# Reading a Helical Interface: A Minibinder against a CopG Family Regulator

The target is a CopG family transcriptional regulator from Actinomycetes; the chain used here may be one domain of the full protein. Members of this family are typically small DNA-binding proteins that control transcription.

Target sequence: MAIELSDELIRLEEAAWAEQQENRLTVETAQAVQTAITAHAEATGQSRDEVEAALKKHVRHPAEGDG

The binder is a minibinder of 90 residues, built mostly of helices.

Starting design: SEEEKREKVKRIIEEFKKRYPGYGKEGAFDSLEEYGLDYQLIIALAHIVVDEEKKDKLKNFIKNNPELKEIIIKAYKELKKIKEEIEKES

The predicted pose of the binder on its target:
């Protein structure tokens, strides 16, 4: 079963990941990502843990998704 | 100052990593790991620990993410303990 992700959620994590890698992650960015994960899981009926894992895998490890 | 706060955050995070050896690419702080929190969240909590003006952000974090309440509080307390130990050495 593939986890459903939205473009909005992906863009938020992309911004946060870039900030984190550059050692400039803010509380606001991290909170926005976590809140969006919670809201997305609730809206789609998906597990929060599965959404977060899929999102971060998609953004941080994209080469694993290419077949 | 903002620079001083960022330096404290950096020191807190480095000490946190020492206490959890084996931290690697996915580390002990991956949301799928024993602690239940991504390293991204550990960084955010460290900023809140250092800056009293951001204390309300902790409350909002918990309010908006109730499933994470217990693990957020646990991580916050550990990071605060680390901060206090670092300040004692100064």

The site on the target is almost entirely helical, with L25 contributing from a loop. It is a mixed surface. V27, A30 and V33 offer apolar patches, Q20, Q31, Q34, T35 and T38 offer hydrogen-bonding groups, and the charged residues include acidic E13, E28 and E52 and basic R48, K56 and R60. The binder meets it mainly through helices 2 and 3, the loop that follows helix 3, and the start of helix 4.

Structures and outcomes here are all computed, not measured: each reported effect rests on how a structure prediction model rates the interface. Whether any of these designs binds in reality is unknown.

Each step below makes one or two substitutions in the best design so far, beginning with the starting design. A changed design is carried forward only if it is predicted to be better.

Step 1. The substitution is Q40L, on helix 2 of the binder. It gives a poorer predicted binder, so the starting design remains the best design so far. Q40 hydrogen-bonds to the target's E13 and Q20 and rests against L25. L40 keeps the contact with L25 and spreads over A16, W17, Q20 and R60, but it can make no side-chain hydrogen bonds. A likely reason for the decline is that leucine leaves polar and charged target groups such as E13 without a partner, and the wider apolar contact does not make up for it.

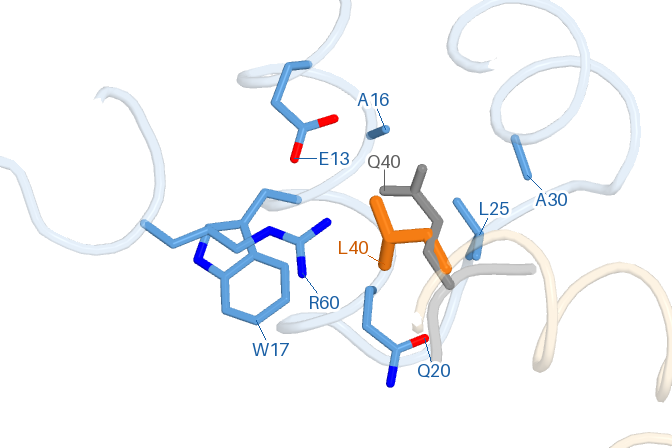
Close-up of Q40L, with the old side chain gray, the new one orange and target residues including E13, Q20, L25 and R60 blue. Throughout, dashed lines are the polar contacts of just the one model drawn; only those that persist from model to model count as bonds in the text.

Step 2. In the loop after helix 3, the substitution is N65T. Again the outcome is a poorer predicted binder, and N65 is kept. N65 lies against the target's Q34 and hydrogen-bonds to T38 and R48. T65 loses all of this and keeps only a marginal contact with T35. Elsewhere, the binder's E67 picks up a hydrogen bond to T38. Threonine is polar too, but it is shorter and lacks the amide group, which probably explains why it cannot replace asparagine's contacts here.

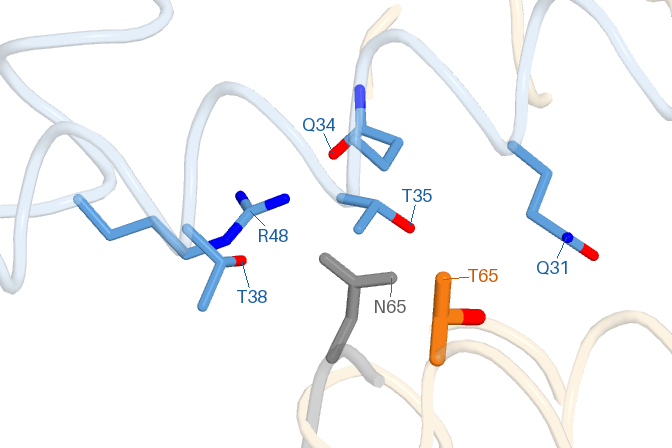
Close-up of N65T beside target residues Q34, T35, T38 and R48.

Step 3. The substitution is D38E, in the loop just before helix 2. This design is a poorer predicted binder than the best design so far, so D38 stays. D38 forms salt bridges with two basic target residues, K56 and R60. E38 carries the same charge on a longer side chain, yet it keeps only the salt bridge with R60. It still touches K56, and now also lies against E52, an acidic residue. The lost charge pairing with K56 is the plainest candidate for the decline, which suggests that length matters here as well as charge.

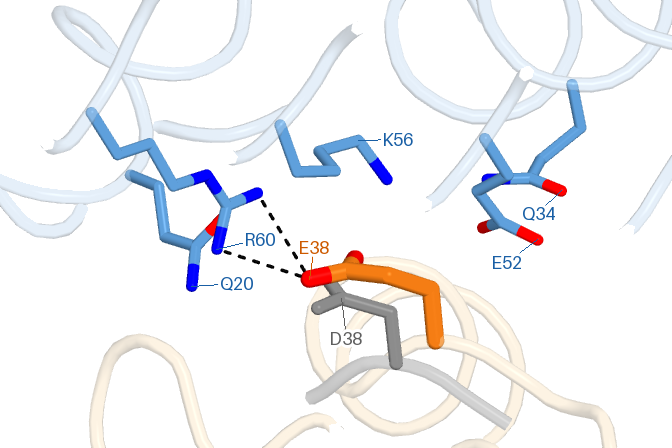
Close-up of D38E beside target residues E52, K56 and R60.

Step 4. On helix 2, the substitution is L41V. The result is a better predicted binder, and V41 is carried forward in the new best design so far. The direct contact hardly changes: leucine and valine both lie against the target's Q34. The differences appear nearby. The binder's Q40 gives up its contact with L25, settles against V33 and gains a hydrogen bond to Q34, while N65 gains one to T35. The smaller side chain may let its neighbors sit more favorably, but the contacts alone do not prove it.

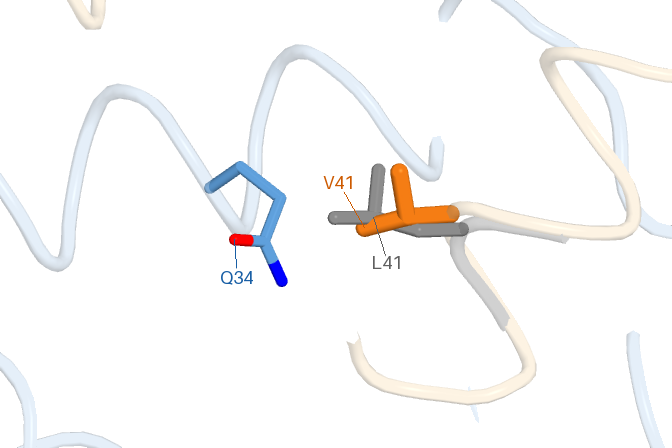
Close-up of L41V beside target residue Q34.

Step 5. Two substitutions are made together: I13L on helix 1 and N60E on helix 3. The pair makes a better predicted binder, and both changes are carried forward. Residue 13 has no lasting contact with the target, either as isoleucine or as leucine. At position 60, asparagine only grazes the target's Q31, whereas E60 lies against it and hydrogen-bonds to it. That new polar contact is a possible source of the gain, but the two substitutions are not separated, so neither can be given the credit.

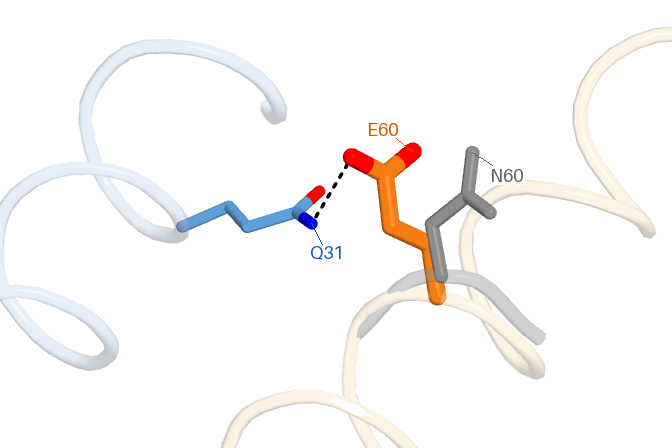
Close-up of N60E beside target residue Q31.

Step 6. The substitutions are D30Y, in the loop between helices 1 and 2, and Q40Y, on helix 2. Together they give a far poorer predicted binder, and both are dropped. Residue 30 does not hold a contact with the target before or after. In the best design so far, Q40 hydrogen-bonds to the target's E13, Q34 and K56. Y40 keeps the first two bonds, loses the one to K56, and lies against A16, L25, A30, V33 and Q34. More contact thus accompanies a much worse prediction. The bulk of the aromatic ring may strain the fit, though D30Y could also contribute.

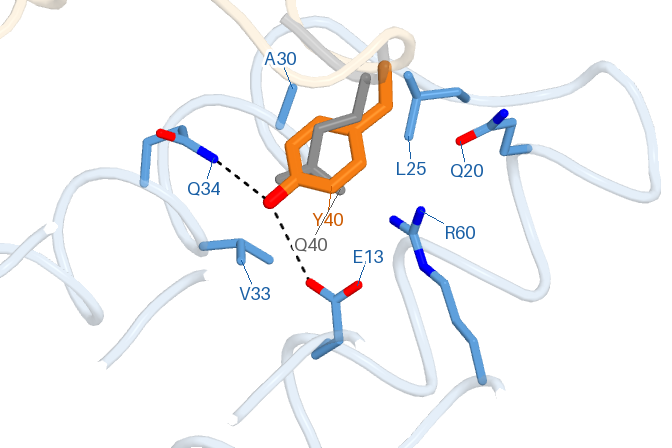
Close-up of Q40Y beside target residues including E13, L25, V33 and Q34.

Step 7. The substitution is L68D, on helix 4. It yields a poorer predicted binder, and L68 is retained. L68 rests against the target's R48; D68 has no lasting contact with the target at all. An acid near an arginine might be expected to form a salt bridge, but none appears in the model. Around it, Q40 exchanges its hydrogen bonds to Q34 and K56 for one to Q20, and N65 loses its contact with Q34. The simplest inference is that the short, charged side chain cannot replace leucine's apolar contact.

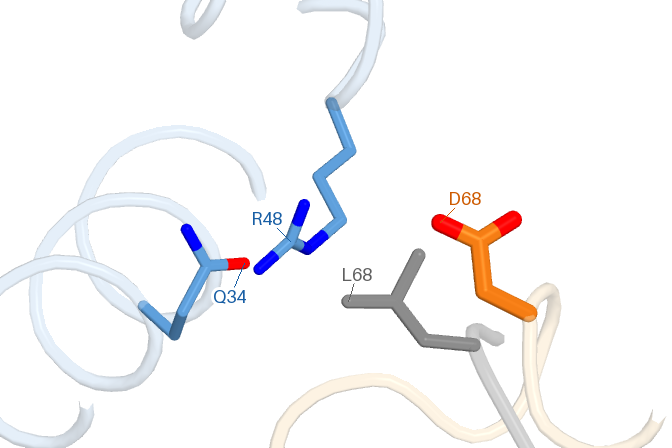
Close-up of L68D beside target residues Q34 and R48.

Step 8. The substitutions are Y39D, on helix 2, and N65H, in the loop after helix 3. The combination is a far poorer predicted binder, so neither is kept. Y39 only skims the target's Q20, while D39 hydrogen-bonds to Q20 and forms a salt bridge with R60. At position 65 the change runs the other way: asparagine's hydrogen bonds to T35, T38 and R48 all vanish, and H65 keeps only its contact with Q34. The loss of those bonds fits the decline, as it does for N65T, but the two substitutions cannot be told apart here.

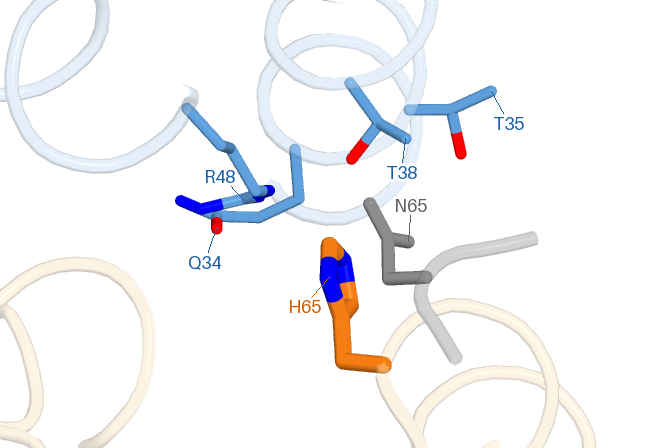
Close-up of N65H beside target residues Q34, T35, T38 and R48.

Step 9. The substitutions are F29I, in the loop between helices 1 and 2, and Q40R, on helix 2. The pair is a poorer predicted binder, and the best design so far is unchanged. F29 makes only a slight contact with the target's R60, which I29 loses. R40 forms a salt bridge with E13 and lies against A30, V33 and Q34, but its positive charge also sits close to that of R60. Q40's hydrogen bonds to Q34 and K56 are gone. Repulsion between the two arginines is a reasonable suspect, with F29I as a possible contributor.

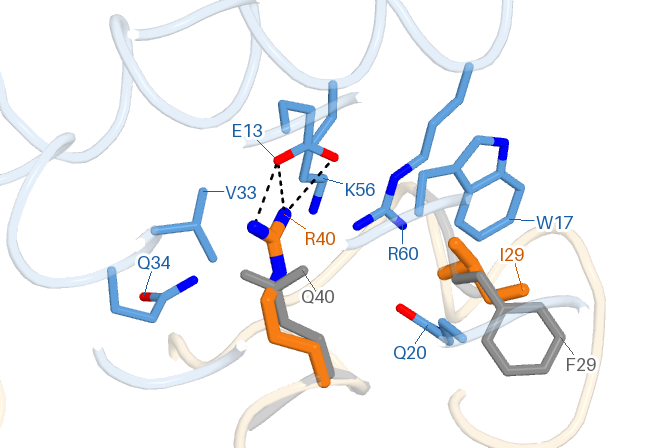
Close-up of Q40R and F29I beside target residues including E13, V33, Q34 and R60.

Step 10. On helix 2, the substitution is H47Q. The outcome is about the same, so H47 stays by default. H47 lies against the target's V27. Q47 keeps that contact and adds side-chain hydrogen bonds to the backbone of L25 and V27. On paper this looks like a gain, yet the prediction does not move. The new bonds may merely replace ones that the same groups would otherwise make with water.

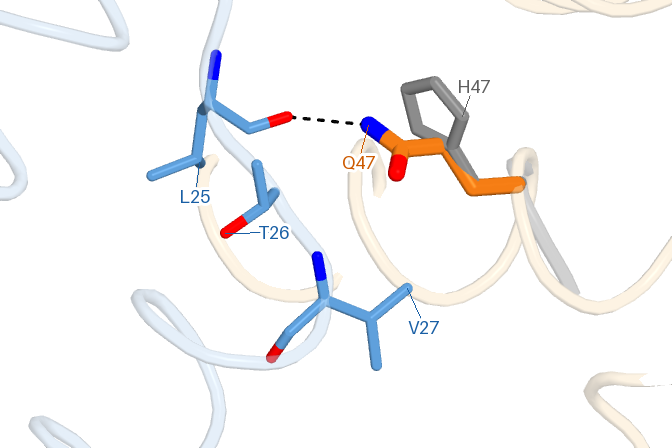
Close-up of H47Q beside target residues L25 and V27.

Step 11. The substitution is K57L, on helix 3. The two designs are predicted to bind about equally well, and K57 is kept. K57 reaches across the target's V27 and forms a salt bridge with E28. L57 retains the contact with V27 but, being uncharged, gives up the salt bridge. The binder's N65 also loses its hydrogen bond to R48. That the prediction holds steady suggests that the salt bridge adds little here, or that leucine's better apolar match to V27 offsets its loss.

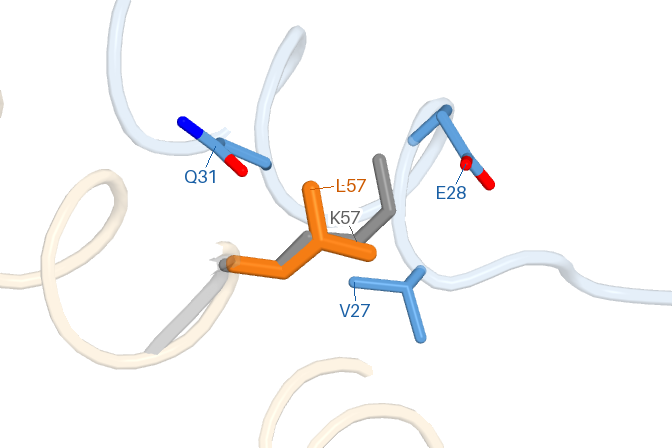
Close-up of K57L beside target residues V27 and E28.

Step 12. The substitutions are N65I, in the loop after helix 3, and L68F, on helix 4. Together they make a poorer predicted binder, and both are set aside. I65 still lies against the target's Q34 but has none of N65's hydrogen bonds to T35, T38 and R48. F68, like L68, rests against R48. The binder's E67 gains a salt bridge with R48, while H47 loses its contact with V27. Isoleucine's inability to hydrogen-bond through its side chain is a likely part of the cause; the effect of L68F cannot be separated from it.

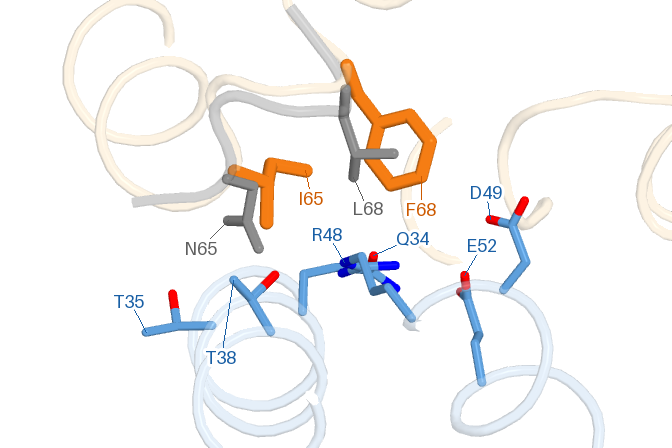
Close-up of N65I and L68F beside target residues including Q34, T35, T38 and R48.

Step 13. The substitution is L68Q, on helix 4. This is a poorer predicted binder than the best design so far, and L68 remains. Where L68 rests against the target's R48, Q68 makes only faint contacts with Q34, R48 and E52. Q40 also shifts, trading its hydrogen bonds to E13, Q34 and K56 for one to Q20 and a contact with L25. Glutamine is similar to leucine in size but polar, so the loss of apolar character is a fair explanation, in keeping with the result for L68D.

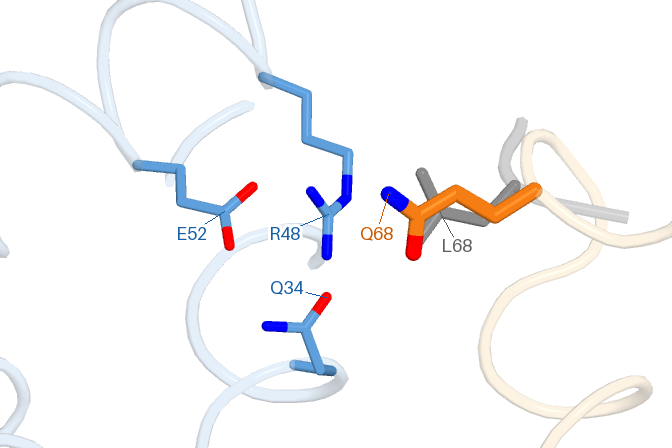
Close-up of L68Q beside target residues Q34, R48 and E52.

Step 14. The substitutions are D30S, in the loop between helices 1 and 2, and H47Q, on helix 2. The prediction stays about the same, and neither change is adopted. Residue 30 has no lasting contact with the target as aspartate or as serine. Q47 again lies against V27 and hydrogen-bonds to the backbone of L25 and V27, as it does when H47Q is made alone. The simplest reading is that position 30, being out of contact, tolerates this small polar residue.

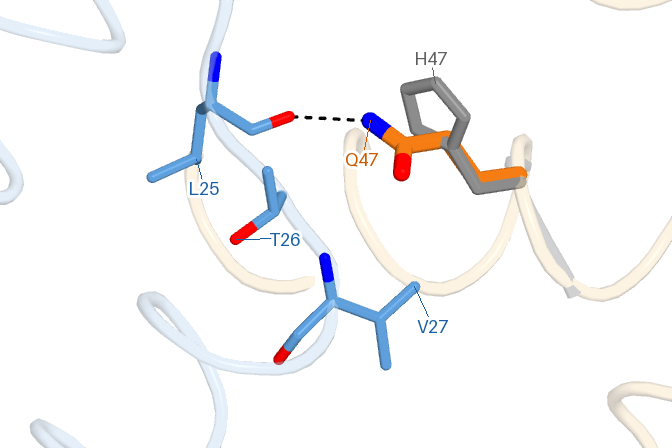
Close-up of H47Q, from the design that also carries D30S, beside target residues L25 and V27.

Step 15. The substitutions are K57R, on helix 3, and E67D, on helix 4. The result is about the same, and the best design so far stands. R57 preserves the positive charge, the salt bridge with the target's E28 and the contact with V27, and it also lies against E28. E67 rests against R48, a contact that the shorter D67 loses. Elsewhere, the binder's K54 comes to lie against V27. Exchanging one basic residue for another probably changes little, and the lost contact at position 67 brings no visible penalty in this pair.

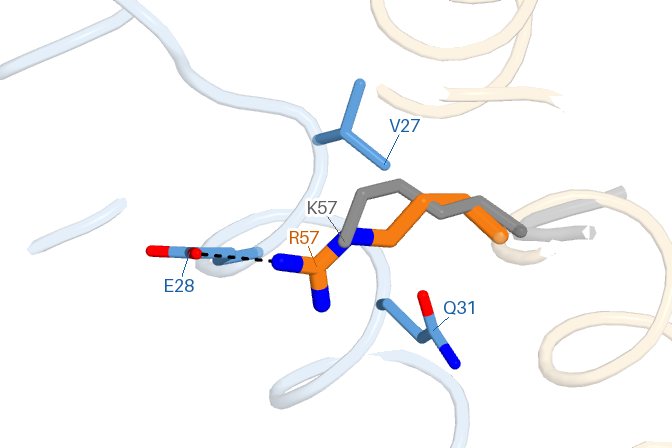
Close-up of K57R beside target residues V27 and E28.

Step 16. The substitution is V41A, on helix 2. It produces a poorer predicted binder, and V41 is kept. A41 still lies against the target's Q34, as V41 does. Nearby, Q40 loses its hydrogen bonds to Q34 and K56 and gains one to Q20, and N65 loses its bond to R48. Alanine is smaller than valine and probably fills the space less well. With leucine also predicted to be poorer than valine, an intermediate size seems to suit this position.

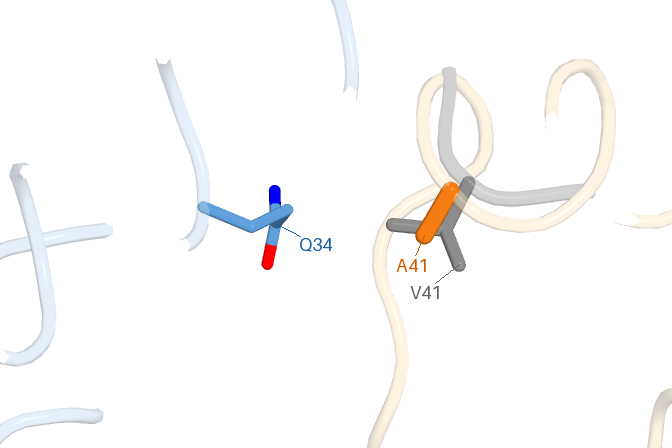
Close-up of V41A beside target residue Q34.

Step 17. On helix 2, the substitution is I48T. The result is a far poorer predicted binder, and I48 stays. I48 lies firmly against the target's V27, whereas T48 makes only a glancing contact. The disturbance extends further: H47 also loses its contact with V27, N64 loses its contact with T35, and Q40 loses its hydrogen bond to K56. Threonine is smaller than isoleucine and carries a hydroxyl group, so it likely makes a poor partner for an apolar valine.

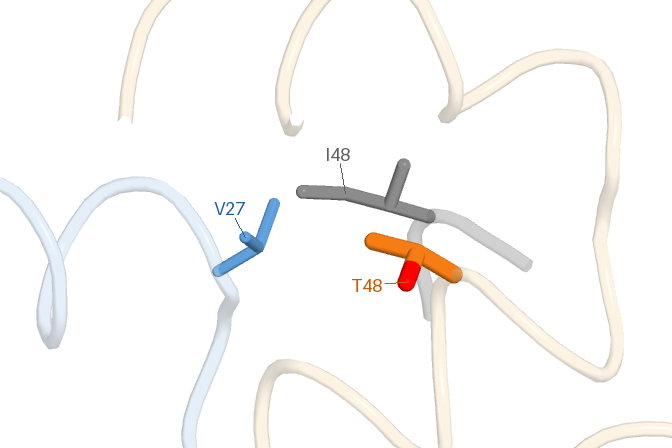
Close-up of I48T beside target residue V27.

Step 18. The substitution is E60I, on helix 3. The prediction is about the same, and E60 is retained. E60 lies against the target's Q31 and hydrogen-bonds to it; I60 loses the bond and only brushes Q31. The contact that appears with N60E is therefore not essential to the prediction. Isoleucine may compensate in some other way, but the contacts do not show how.

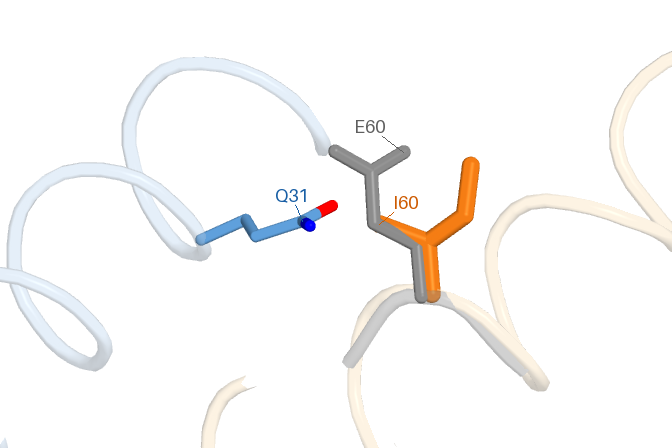
Close-up of E60I beside target residue Q31.

The overall best is the design reached at step 5, which carries L41V, I13L and N60E. It is a far better predicted binder than the starting design.

Final design: SEEEKREKVKRILEEFKKRYPGYGKEGAFDSLEEYGLDYQVIIALAHIVVDEEKKDKLKEFIKNNPELKEIIIKAYKELKKIKEEIEKES

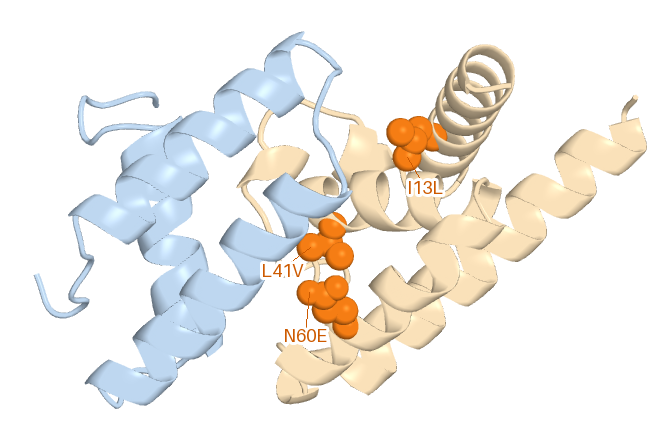
The whole final complex, with the target pale blue, the binder pale orange and the side chains that differ from the starting design shown as orange spheres.

What this target wants from a binder, as far as the predictions show, is an apolar core flanked by well-matched polar contacts. The core lies around the target's V27. There, position 48 favors a fully apolar side chain such as isoleucine, and threonine should be avoided. I43 and A44 also contribute apolar contacts, with Q20 and L25 and with V27 respectively, but they are untested. Position 41, against Q34, favors valine over both leucine and alanine.

Position 40 faces a polar and charged part of the site, and glutamine is the best choice tried. Leucine is predicted to be poorer; tyrosine and arginine also appear in poorer designs, though each is tested alongside another change. At position 38, aspartate suits the basic pair K56 and R60 better than glutamate does.

In the loop after helix 3, the predictions favor asparagine at position 65, where it can hydrogen-bond to T35, T38 and R48. Threonine alone is poorer, and histidine and isoleucine occur only in poorer pairs. Position 68, against R48, favors leucine over aspartate or glutamine, while phenylalanine remains unresolved. F61 and N64 complete this side of the interface, but neither is varied.

Other positions are more forgiving. Position 47 accepts histidine or glutamine, and position 57 accepts lysine or leucine, with arginine also tolerated alongside E67D. At position 60, glutamate and isoleucine are predicted to be about equal, and the benefit of N60E cannot be separated from that of I13L.

The broader lesson is that more contact is not the same as a better prediction. Q40L and the pair containing Q40Y both widen the contact and are predicted to be poorer, and the extra hydrogen bonds of H47Q change nothing. What the predictions favor is keeping side chains whose size and polarity match the target surface in front of them.